The target is the small ribosomal subunit protein bS20 from an Omnitrophica bacterium.

Target sequence: MPIKKSALKRMRSDKVRHQSNLSIKNDIKTRVKNLKGLILEKKADQARSALRDVISRLNKAAQKRVMHKNKASRTISRLTKAVSKSGTA

The site is mostly helical, with one stretch running from I28 to L40, another from K71 to A82, and M67 in a loop. Its lysines and arginines sit among hydrophobic side chains.

The binder is a 113-residue nanobody, numbered sequentially along the chain rather than by an antibody scheme.

Starting sequence: EVQLVESGGGVVQPGGSLRLSCVASRISLFLDDIAWYRQTPGNQRDWLATITDDGSTKYADSVKGRFTVSRDNAKNTVYLQMNSLRPEDTALYYCRDDDFDYWGQGTLVTVSS

The predicted pose of the binder on its target:
């Protein structure tokens, strides 16, 4: 039986939203891990460059409610402080 | 895909010691709050200890003074040192990354004579 046009649109929209949320979570996981690695390896210039992107993505994830805003803010604060300290050593 | 793996469980006599490890892969524990829980059959998971990003620690009353949580960020690992073990400490032990809600699969600790 053919799916009605409106039902098909909802199915495509739900799939796109689910894939977008998974993509956001996976991207954040990868980028945060990489940034933490750069901080631990004392690669301050690379860490500062990566931090800008990570902050943007964490804020976007919180705005989209893919991640709780309080957890995003705490992560941003901790990463920013850690990057700042790596630059003075 | 498994992000956290506990190890170091085994069988020990009462009064004995074990050190558990929680090793992360595909995520970094650095700057995250990490906690240990345990579970006996038919019961909910019980919180035991938490180590924060700055190394501050908290303990449940049942384990305070006997268990010590620590971290080694270079090895991407958190430890639970368990001393003065008792039969009631027998359980499946889990670590959790509280910031991203990842759990390990657990390691079994049995305390019996």
């Amino acid at each position: 039986m053919p799916i009605k046009k409106s039902a098909l649109k909802r199915m495509r929209s739900d799939k796109v939203r689910h894939q977008s949320n998974l993509s956001i979570k996976n991207d954040i996981k990868t980028r945060v891990k990489n940034l933490k690695g750069l901080i631990l390896e004392k690669k301050a210039d690379q860490a500062r460059s990566a931090l800008r992107d990570v902050i943007s993505r964490l804020n976007k994830a919180a705005q989209k409610r893919v991640m709780h805003k309080n957890k995003a803010s705490r992560t941003i604060s901790r990463l920013t402080k850690a990057v700042s300290k790596s630059g003075t050593a | 895909e498994v992000q956290l793996v506990e190890s170091g469980g085994g069988v020990v006599q009462p009064g004995g010691s074990l050190r558990l490890s929680c090793v992360a892969s595909r995520i970094s524990l650095f700057l995250d709050d990490i906690a240990w829980y345990r579970q006996t059959p038919g019961n909910q998971r019980d919180w035991l200890a938490t180590i924060t990003d700055d190394g501050s620690t908290k303990y449940a009353d049942s384990v305070k003074g006997r268990f010590t949580v620590s971290r080694d960020n270079a090895k991407n690992t958190v430890y639970l040192q368990m001393n003065s073990l008792r039969p009631e400490d027998t359980a499946l032990y889990y670590c959790r990354d509280d910031d991203f809600d990842y759990w390990g699969q657990g390691t079994l600790v049995t305390v019996s004579s």

Every structure and outcome here is a computed prediction, and none has been checked by experiment. Each mutant is made from, and compared with, the working design, meaning the best one so far. Mutations are always in the binder.

## Mutant 1: L31V

Would we expect L31V to bind less well than the working design?

Result: Yes, far weaker binding is expected.

In CDR1, L31 rests against the target's L79 and A82 while its backbone hydrogen-bonds to R78. The valine mutant has no reliable modelled pose. Valine is shorter and branches nearer the backbone, so it may fail to reach that hydrophobic patch.

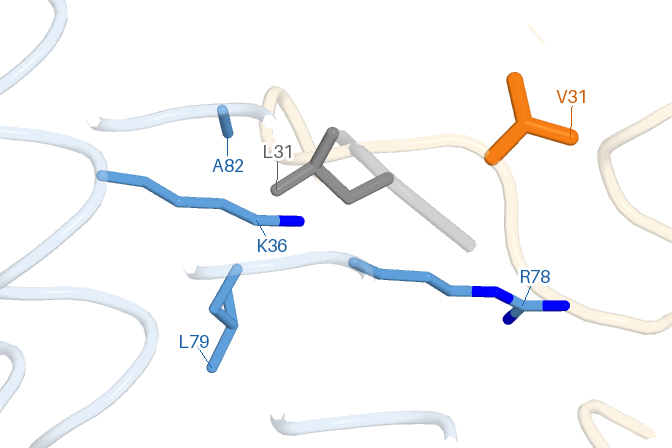
L31V placed on the earlier pose, with the old side chain gray, the new one orange, and target K36, R78, L79 and A82 blue. Here and below, any dashes link polar atoms that lie close in one sampled model; the text goes by what most predictions agree on, which may be fewer bonds.

## Mutant 2: T52S

Say we're deciding whether to order T52S. Is it predicted to bind better or worse?

Result: Better; predicted binding improves.

The mutation removes a methyl group in CDR2. Neither threonine nor serine touches the target consistently, so the contacts don't explain the gain. An indirect effect on the neighboring D53, which pairs with target R78, is one possibility. T52S joins the working design.

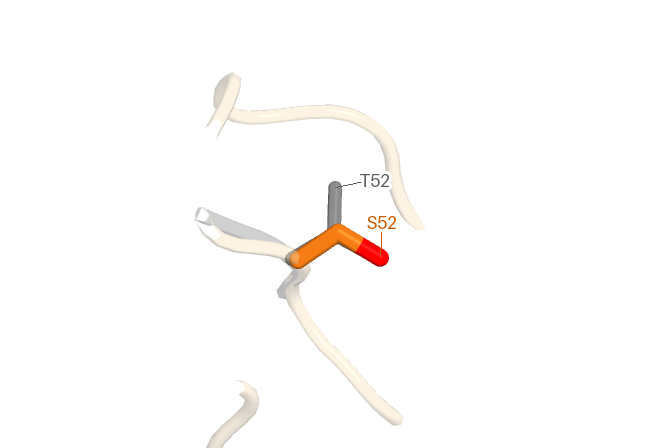
T52S, with no target residue near enough to draw.

## Mutant 3: D33L and D98G

If we swap in D33L and D98G, does the modelled binder hold on any differently?

Result: Yes, it is predicted to lose much of its hold.

D33 in CDR1 forms salt bridges with target R74 and R78, and the backbone of D98 in CDR3 hydrogen-bonds to K71. The mutant cannot be placed with confidence. Leucine removes a charge and glycine may loosen the loop, but their effects can't be separated.

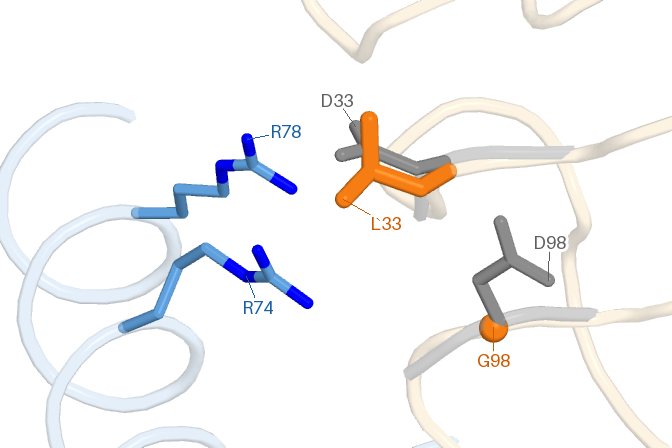
D33L and D98G overlaid on the earlier pose, with target R74 and R78.

## Mutant 4: D33K

True or false: D33K would impair recognition of the target?

Result: True, predicted recognition suffers badly.

The salt bridges from D33 to target R74 and R78 disappear, and the lysine finds no lasting contact. The binder's D99 also loses its bridge to R74. A positive charge facing these arginines is probably repelled, unsettling the pairing nearby.

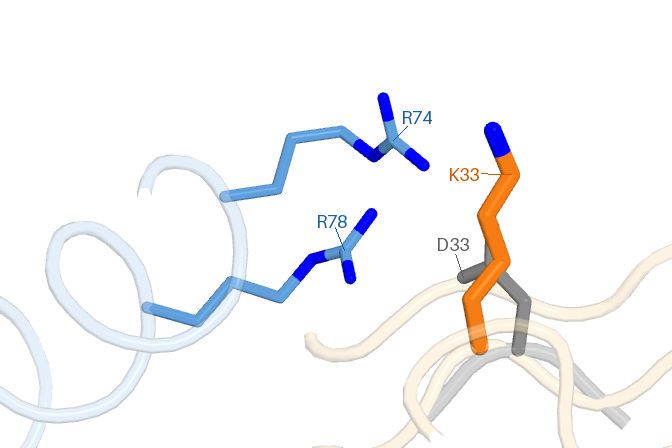
D33K beside target R74 and R78.

## Mutant 5: S28E

Is S28E expected to bind less well than the working design?

Result: Yes, much weaker binding is predicted.

S28 in CDR1 lies against target K36 and hydrogen-bonds to it through the backbone. An acid might seem a natural partner for lysine, yet the glutamate mutant has no dependable pose. This close approach may leave room only for a small side chain.

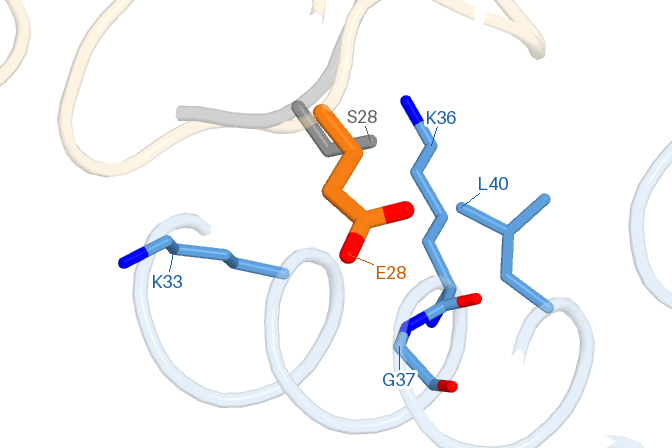
S28E set onto the earlier pose, near target K33, K36, G37 and L40.

## Mutant 6: D53Q and D99N

Before we order D53Q with D99N, is the pair predicted to bind better or worse?

Result: Worse; predicted binding drops steeply.

D53 in CDR2 lies against target R78 and forms a salt bridge with it, while D99 in CDR3 pairs with R74 and R78. With amides in their place, no convincing pose emerges. Amides can hydrogen-bond but carry no charge, which plausibly matters here, though we can't tell how much each mutation contributes.

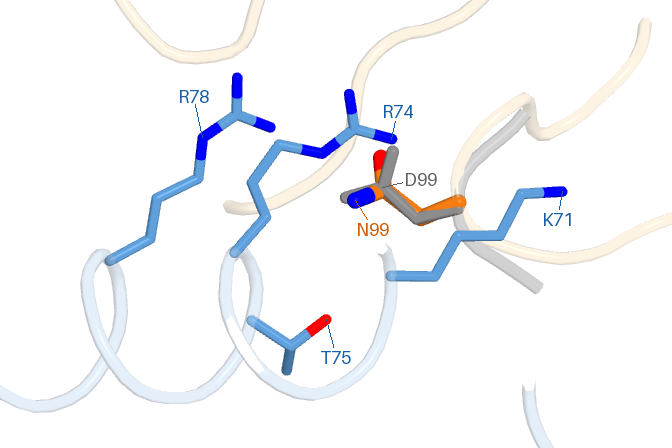
D99N on the earlier pose, with target K71, R74, T75 and R78.

## Mutant 7: I27L

Does swapping in I27L change the binder's predicted grip?

Result: Yes, the modelled grip weakens.

Both isoleucine and leucine at this CDR1 position lean on target K29. The differences appear in CDR3, where Y102 settles against K29 and F100 loses contact with M67. The altered branching may shift how the loops sit together, though the contacts give no clear cause.

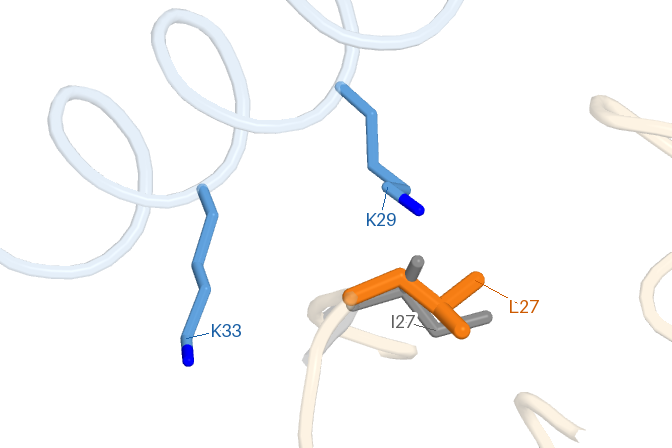
I27L next to target K29 and K33.

## Mutant 8: D32Q and D98Y

Suppose someone claims that D32Q with D98Y would impair recognition. Is that true?

Result: True, a severe impairment is predicted.

In CDR1, the salt bridge from D32 to target K36 becomes a hydrogen bond from Q32. In CDR3, Y98 loses the backbone bond to K71, D101 loses its salt bridge to K71, and F100 moves from M67 to K71.

The binder's N73 gains contact with target L40, and its R96 no longer sits near the like-charged K71, but these changes apparently don't compensate. Either mutation, or both, could be responsible.

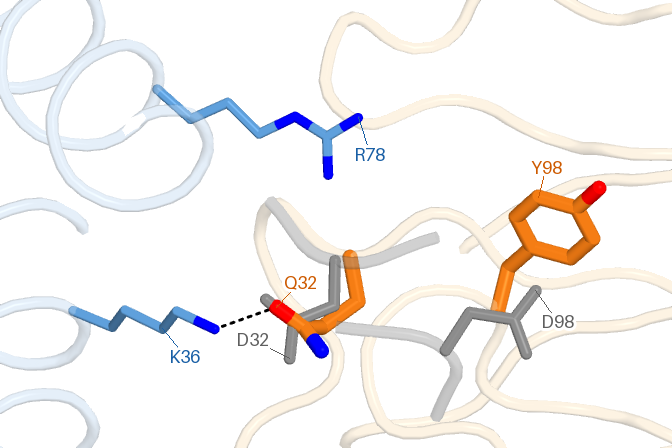
D32Q and D98Y, with target K36 and R78.

## Mutant 9: D32I

Would one expect D32I to bind less well than the working design?

Result: Yes, the expected loss is large.

This time position 32 changes alone. Isoleucine cannot replace the aspartate's salt bridge to target K36, and the mutant has no trustworthy pose. The lysine's charged tip likely needs an acidic partner here.

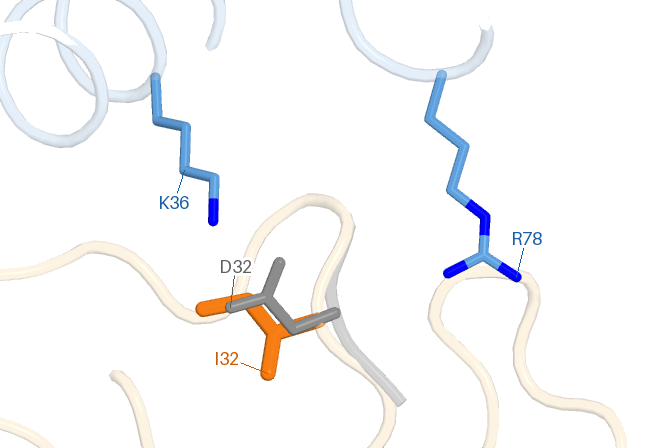
D32I superimposed on the earlier pose, with target K36 and R78.

## Mutant 10: L31E

If we're thinking of ordering L31E, is it expected to bind better or worse?

Result: Worse; computed binding falls sharply.

L31 hydrogen-bonds to target R78 through its backbone, but its side chain lies on L79 and A82. With glutamate, the binder finds no reliable placement. Despite the arginine nearby, a charge is probably costly to bury against those nonpolar residues.

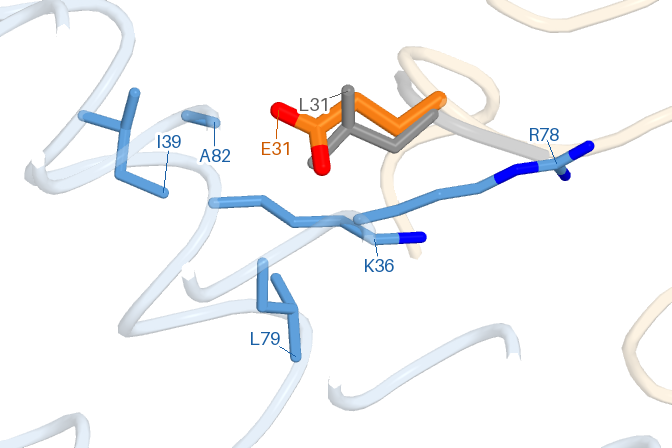
L31E on the earlier pose, among target K36, I39, R78, L79 and A82.

## Mutant 11: Y102V

With Y102V swapped in, does the modelled binder hold on any differently?

Result: Yes, it is predicted to hold on better.

In the working design, Y102 in CDR3 only grazes target K29, and valine does the same. The change shows at the binder's F100, which gains contact with K29 and gives up M67. Removing the bulky ring may let F100 settle more favorably. Y102V is carried forward alongside T52S.

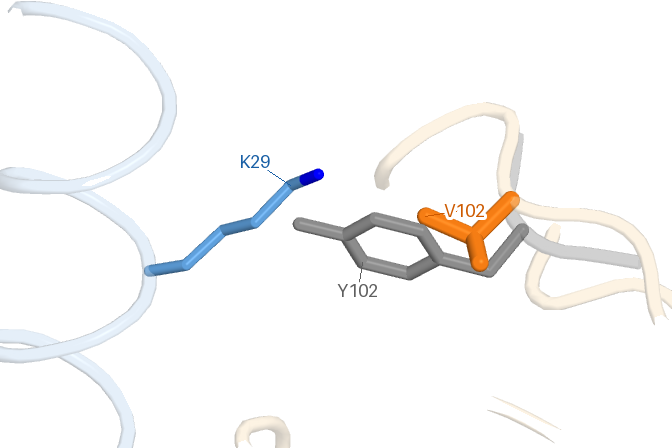
Y102V near target K29.

## Mutant 12: D99I

Is it true that D99I would impair recognition?

Result: True, recognition is predicted to be greatly impaired.

D99 forms salt bridges with target R74 and R78, which isoleucine cannot make, and the mutant lacks a convincing pose. With the rest of CDR3 as it stands, the loop seems to depend on that aspartate.

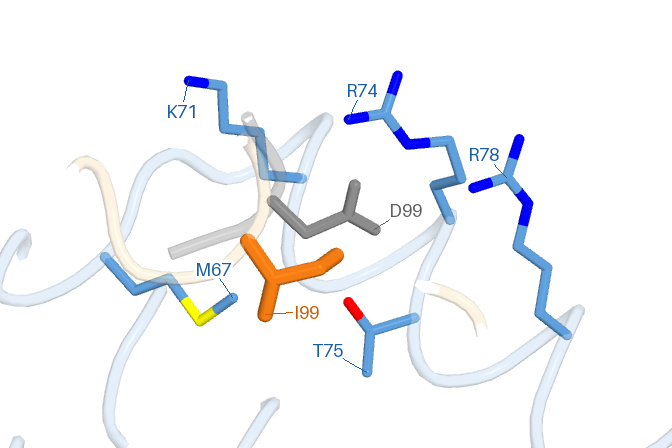
D99I overlaid on the earlier pose, with target M67, K71, R74, T75 and R78.

## Mutant 13: D98E and D99I

Is weaker binding predicted for D98E and D99I together?

Result: No, better binding is predicted.

E98 keeps the backbone hydrogen bond to target K71. I99 gives up the aspartate's salt bridges and merely brushes M67, K71, R74, T75 and R78, while the binder's F100 regains M67.

Since D99I alone fares so poorly in the same design, D98E makes the difference in this pairing, although it is never tried by itself. The longer acid may let the loop sit differently, but the contacts don't establish how. Both mutations enter the working design.

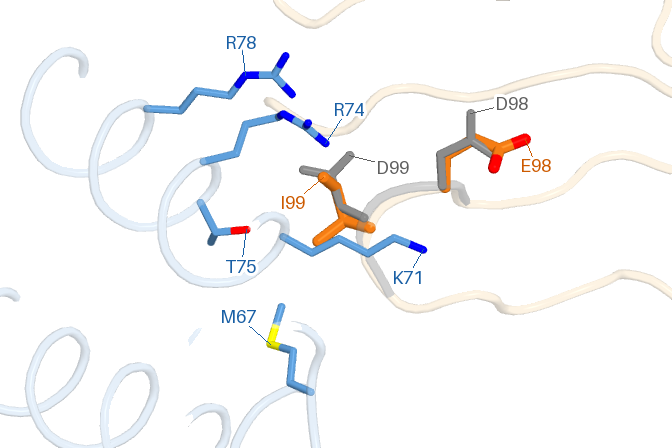
D98E and D99I beside target M67, K71, R74, T75 and R78.

## Mutant 14: F30E

We're weighing an order for F30E. Is it predicted to bind better or worse?

Result: Worse; predicted binding drops a long way.

F30 in CDR1 spreads its ring over target K36, I39 and L40, and its backbone hydrogen-bonds to K36. The glutamate mutant cannot be positioned reliably. A charged side chain is probably a poor cover for this largely hydrophobic surface.

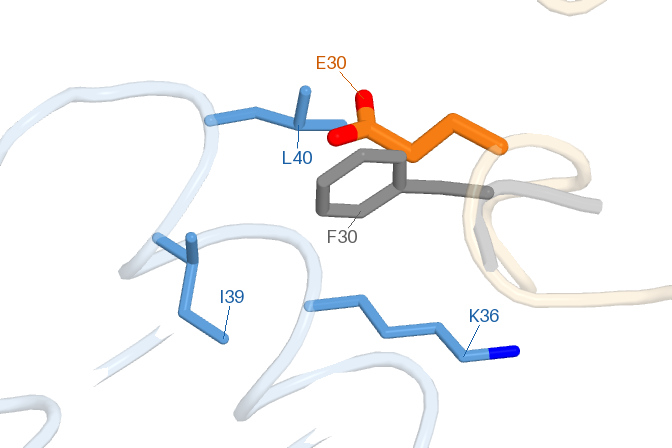
F30E placed on the earlier pose, facing target K36, I39 and L40.

## Mutant 15: D101A

If we swap in D101A, does the predicted hold on the target change?

Result: Yes, the modelled hold is far weaker.

D101 in CDR3 forms a salt bridge with target K71. Alanine removes the acid, and no dependable pose remains. Because the binder's own R96 also lies near K71, D101 may both anchor the loop and offset that repulsion.

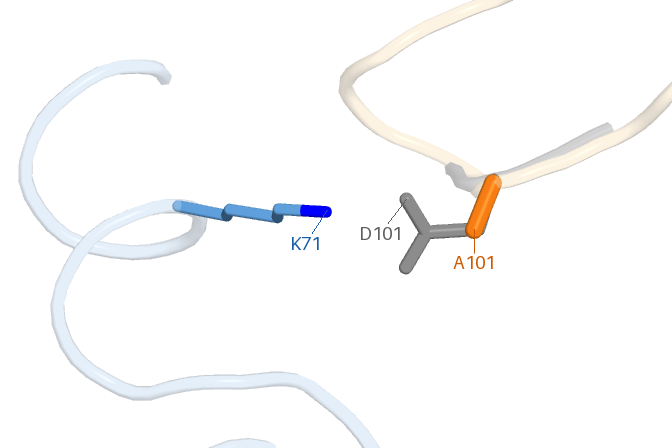
D101A on the earlier pose, beside target K71.

## Mutant 16: L31F

True or false: L31F would impair recognition?

Result: True, the predicted damage is large.

L31 now nestles against target R78, L79 and A82, still with its backbone bond to R78. Phenylalanine is also hydrophobic, yet gives no credible pose. With valine and glutamate faring poorly too, this spot appears to select for leucine's size and shape as well as its nonpolar character.

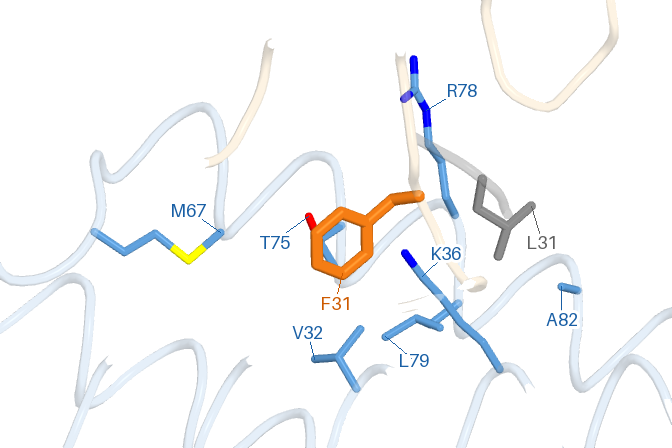
L31F set onto the earlier pose, among target V32, K36, M67, T75, R78, L79 and A82.

## Mutant 17: S28W and F100R

Should we expect S28W with F100R to bind less well?

Result: Yes, far weaker binding is expected.

S28 fits against target K33 and K36, with a backbone bond to K36, while F100 contacts I28, K29, V32 and M67. The double mutant has no reliable pose. Tryptophan may crowd the helix, and arginine brings positive charge to a mostly nonpolar patch beside a lysine, but neither is tested alone.

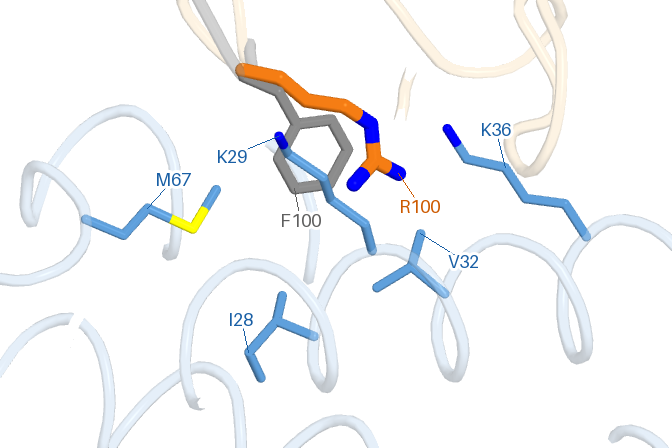
F100R superimposed on the earlier pose, with target I28, K29, V32, K36 and M67.

## Mutant 18: D32L

Say D32L is up for ordering. Is it expected to bind better or worse?

Result: Worse; predicted binding falls steeply.

Leucine has roughly aspartate's shape but cannot form its salt bridge with target K36, and the mutant isn't placed with any confidence. Together with D32I, this suggests that the charge is what matters.

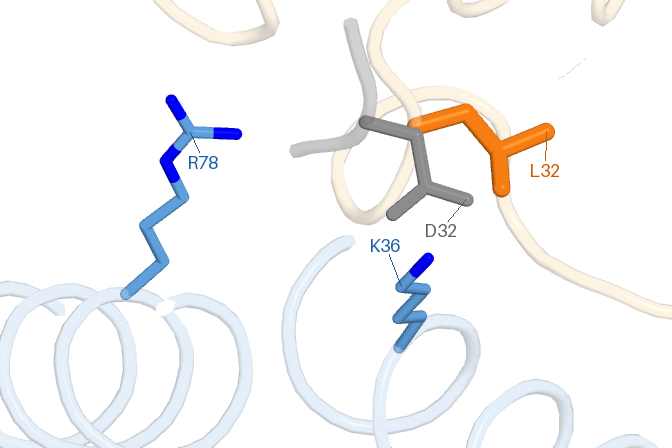
D32L on the earlier pose, near target K36 and R78.

## What this target wants

The best design is mutant 13, carrying T52S, D98E, D99I and Y102V. It is predicted to bind far better than the starting nanobody, with a confidently modelled interface.

Final sequence: EVQLVESGGGVVQPGGSLRLSCVASRISLFLDDIAWYRQTPGNQRDWLATISDDGSTKYADSVKGRFTVSRDNAKNTVYLQMNSLRPEDTALYYCRDEIFDVWGQGTLVTVSS

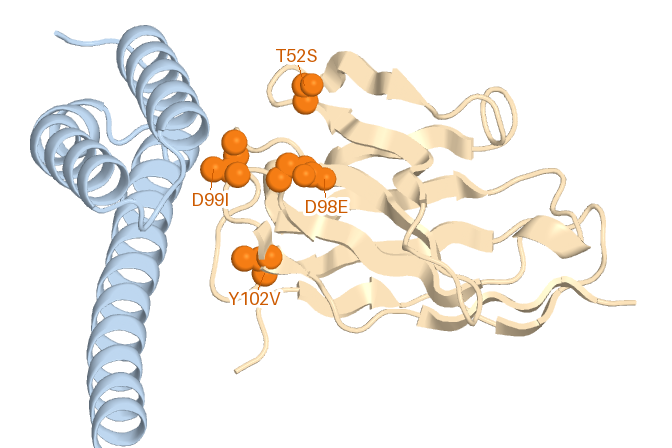
The final complex, with the target pale blue, the binder pale orange, and side chains that differ from the start as orange spheres.

The predictions favor keeping CDR1 intact. That means a small serine at 28 against target K33 and K36, a hydrophobic ring at 30 over I39 and L40, and leucine at 31 on L79 and A82. Isoleucine is preferred to leucine at 27, beside K29, which also hydrogen-bonds to the framework's Q3.

They also favor acids at particular spots: binder D32 opposite target K36, D33 and D53 opposite R78, and D101 opposite K71. The case for D53 is less direct, since it is never changed alone.

In CDR3, the favored arrangement has F100 on target I28, K29, V32 and M67, with E98 bonding to K71 through its backbone. Isoleucine at 99 is favored only in the company of E98. The smaller S52 and V102 also help in the models, despite making little or no contact.

The predictions argue against reversing the charge at 33, removing the acid at 32 or 101, and resizing the leucine at 31. Even on such a basic target, they also disfavor adding acids at 28, 30 or 31, where close fit appears to matter more than charge.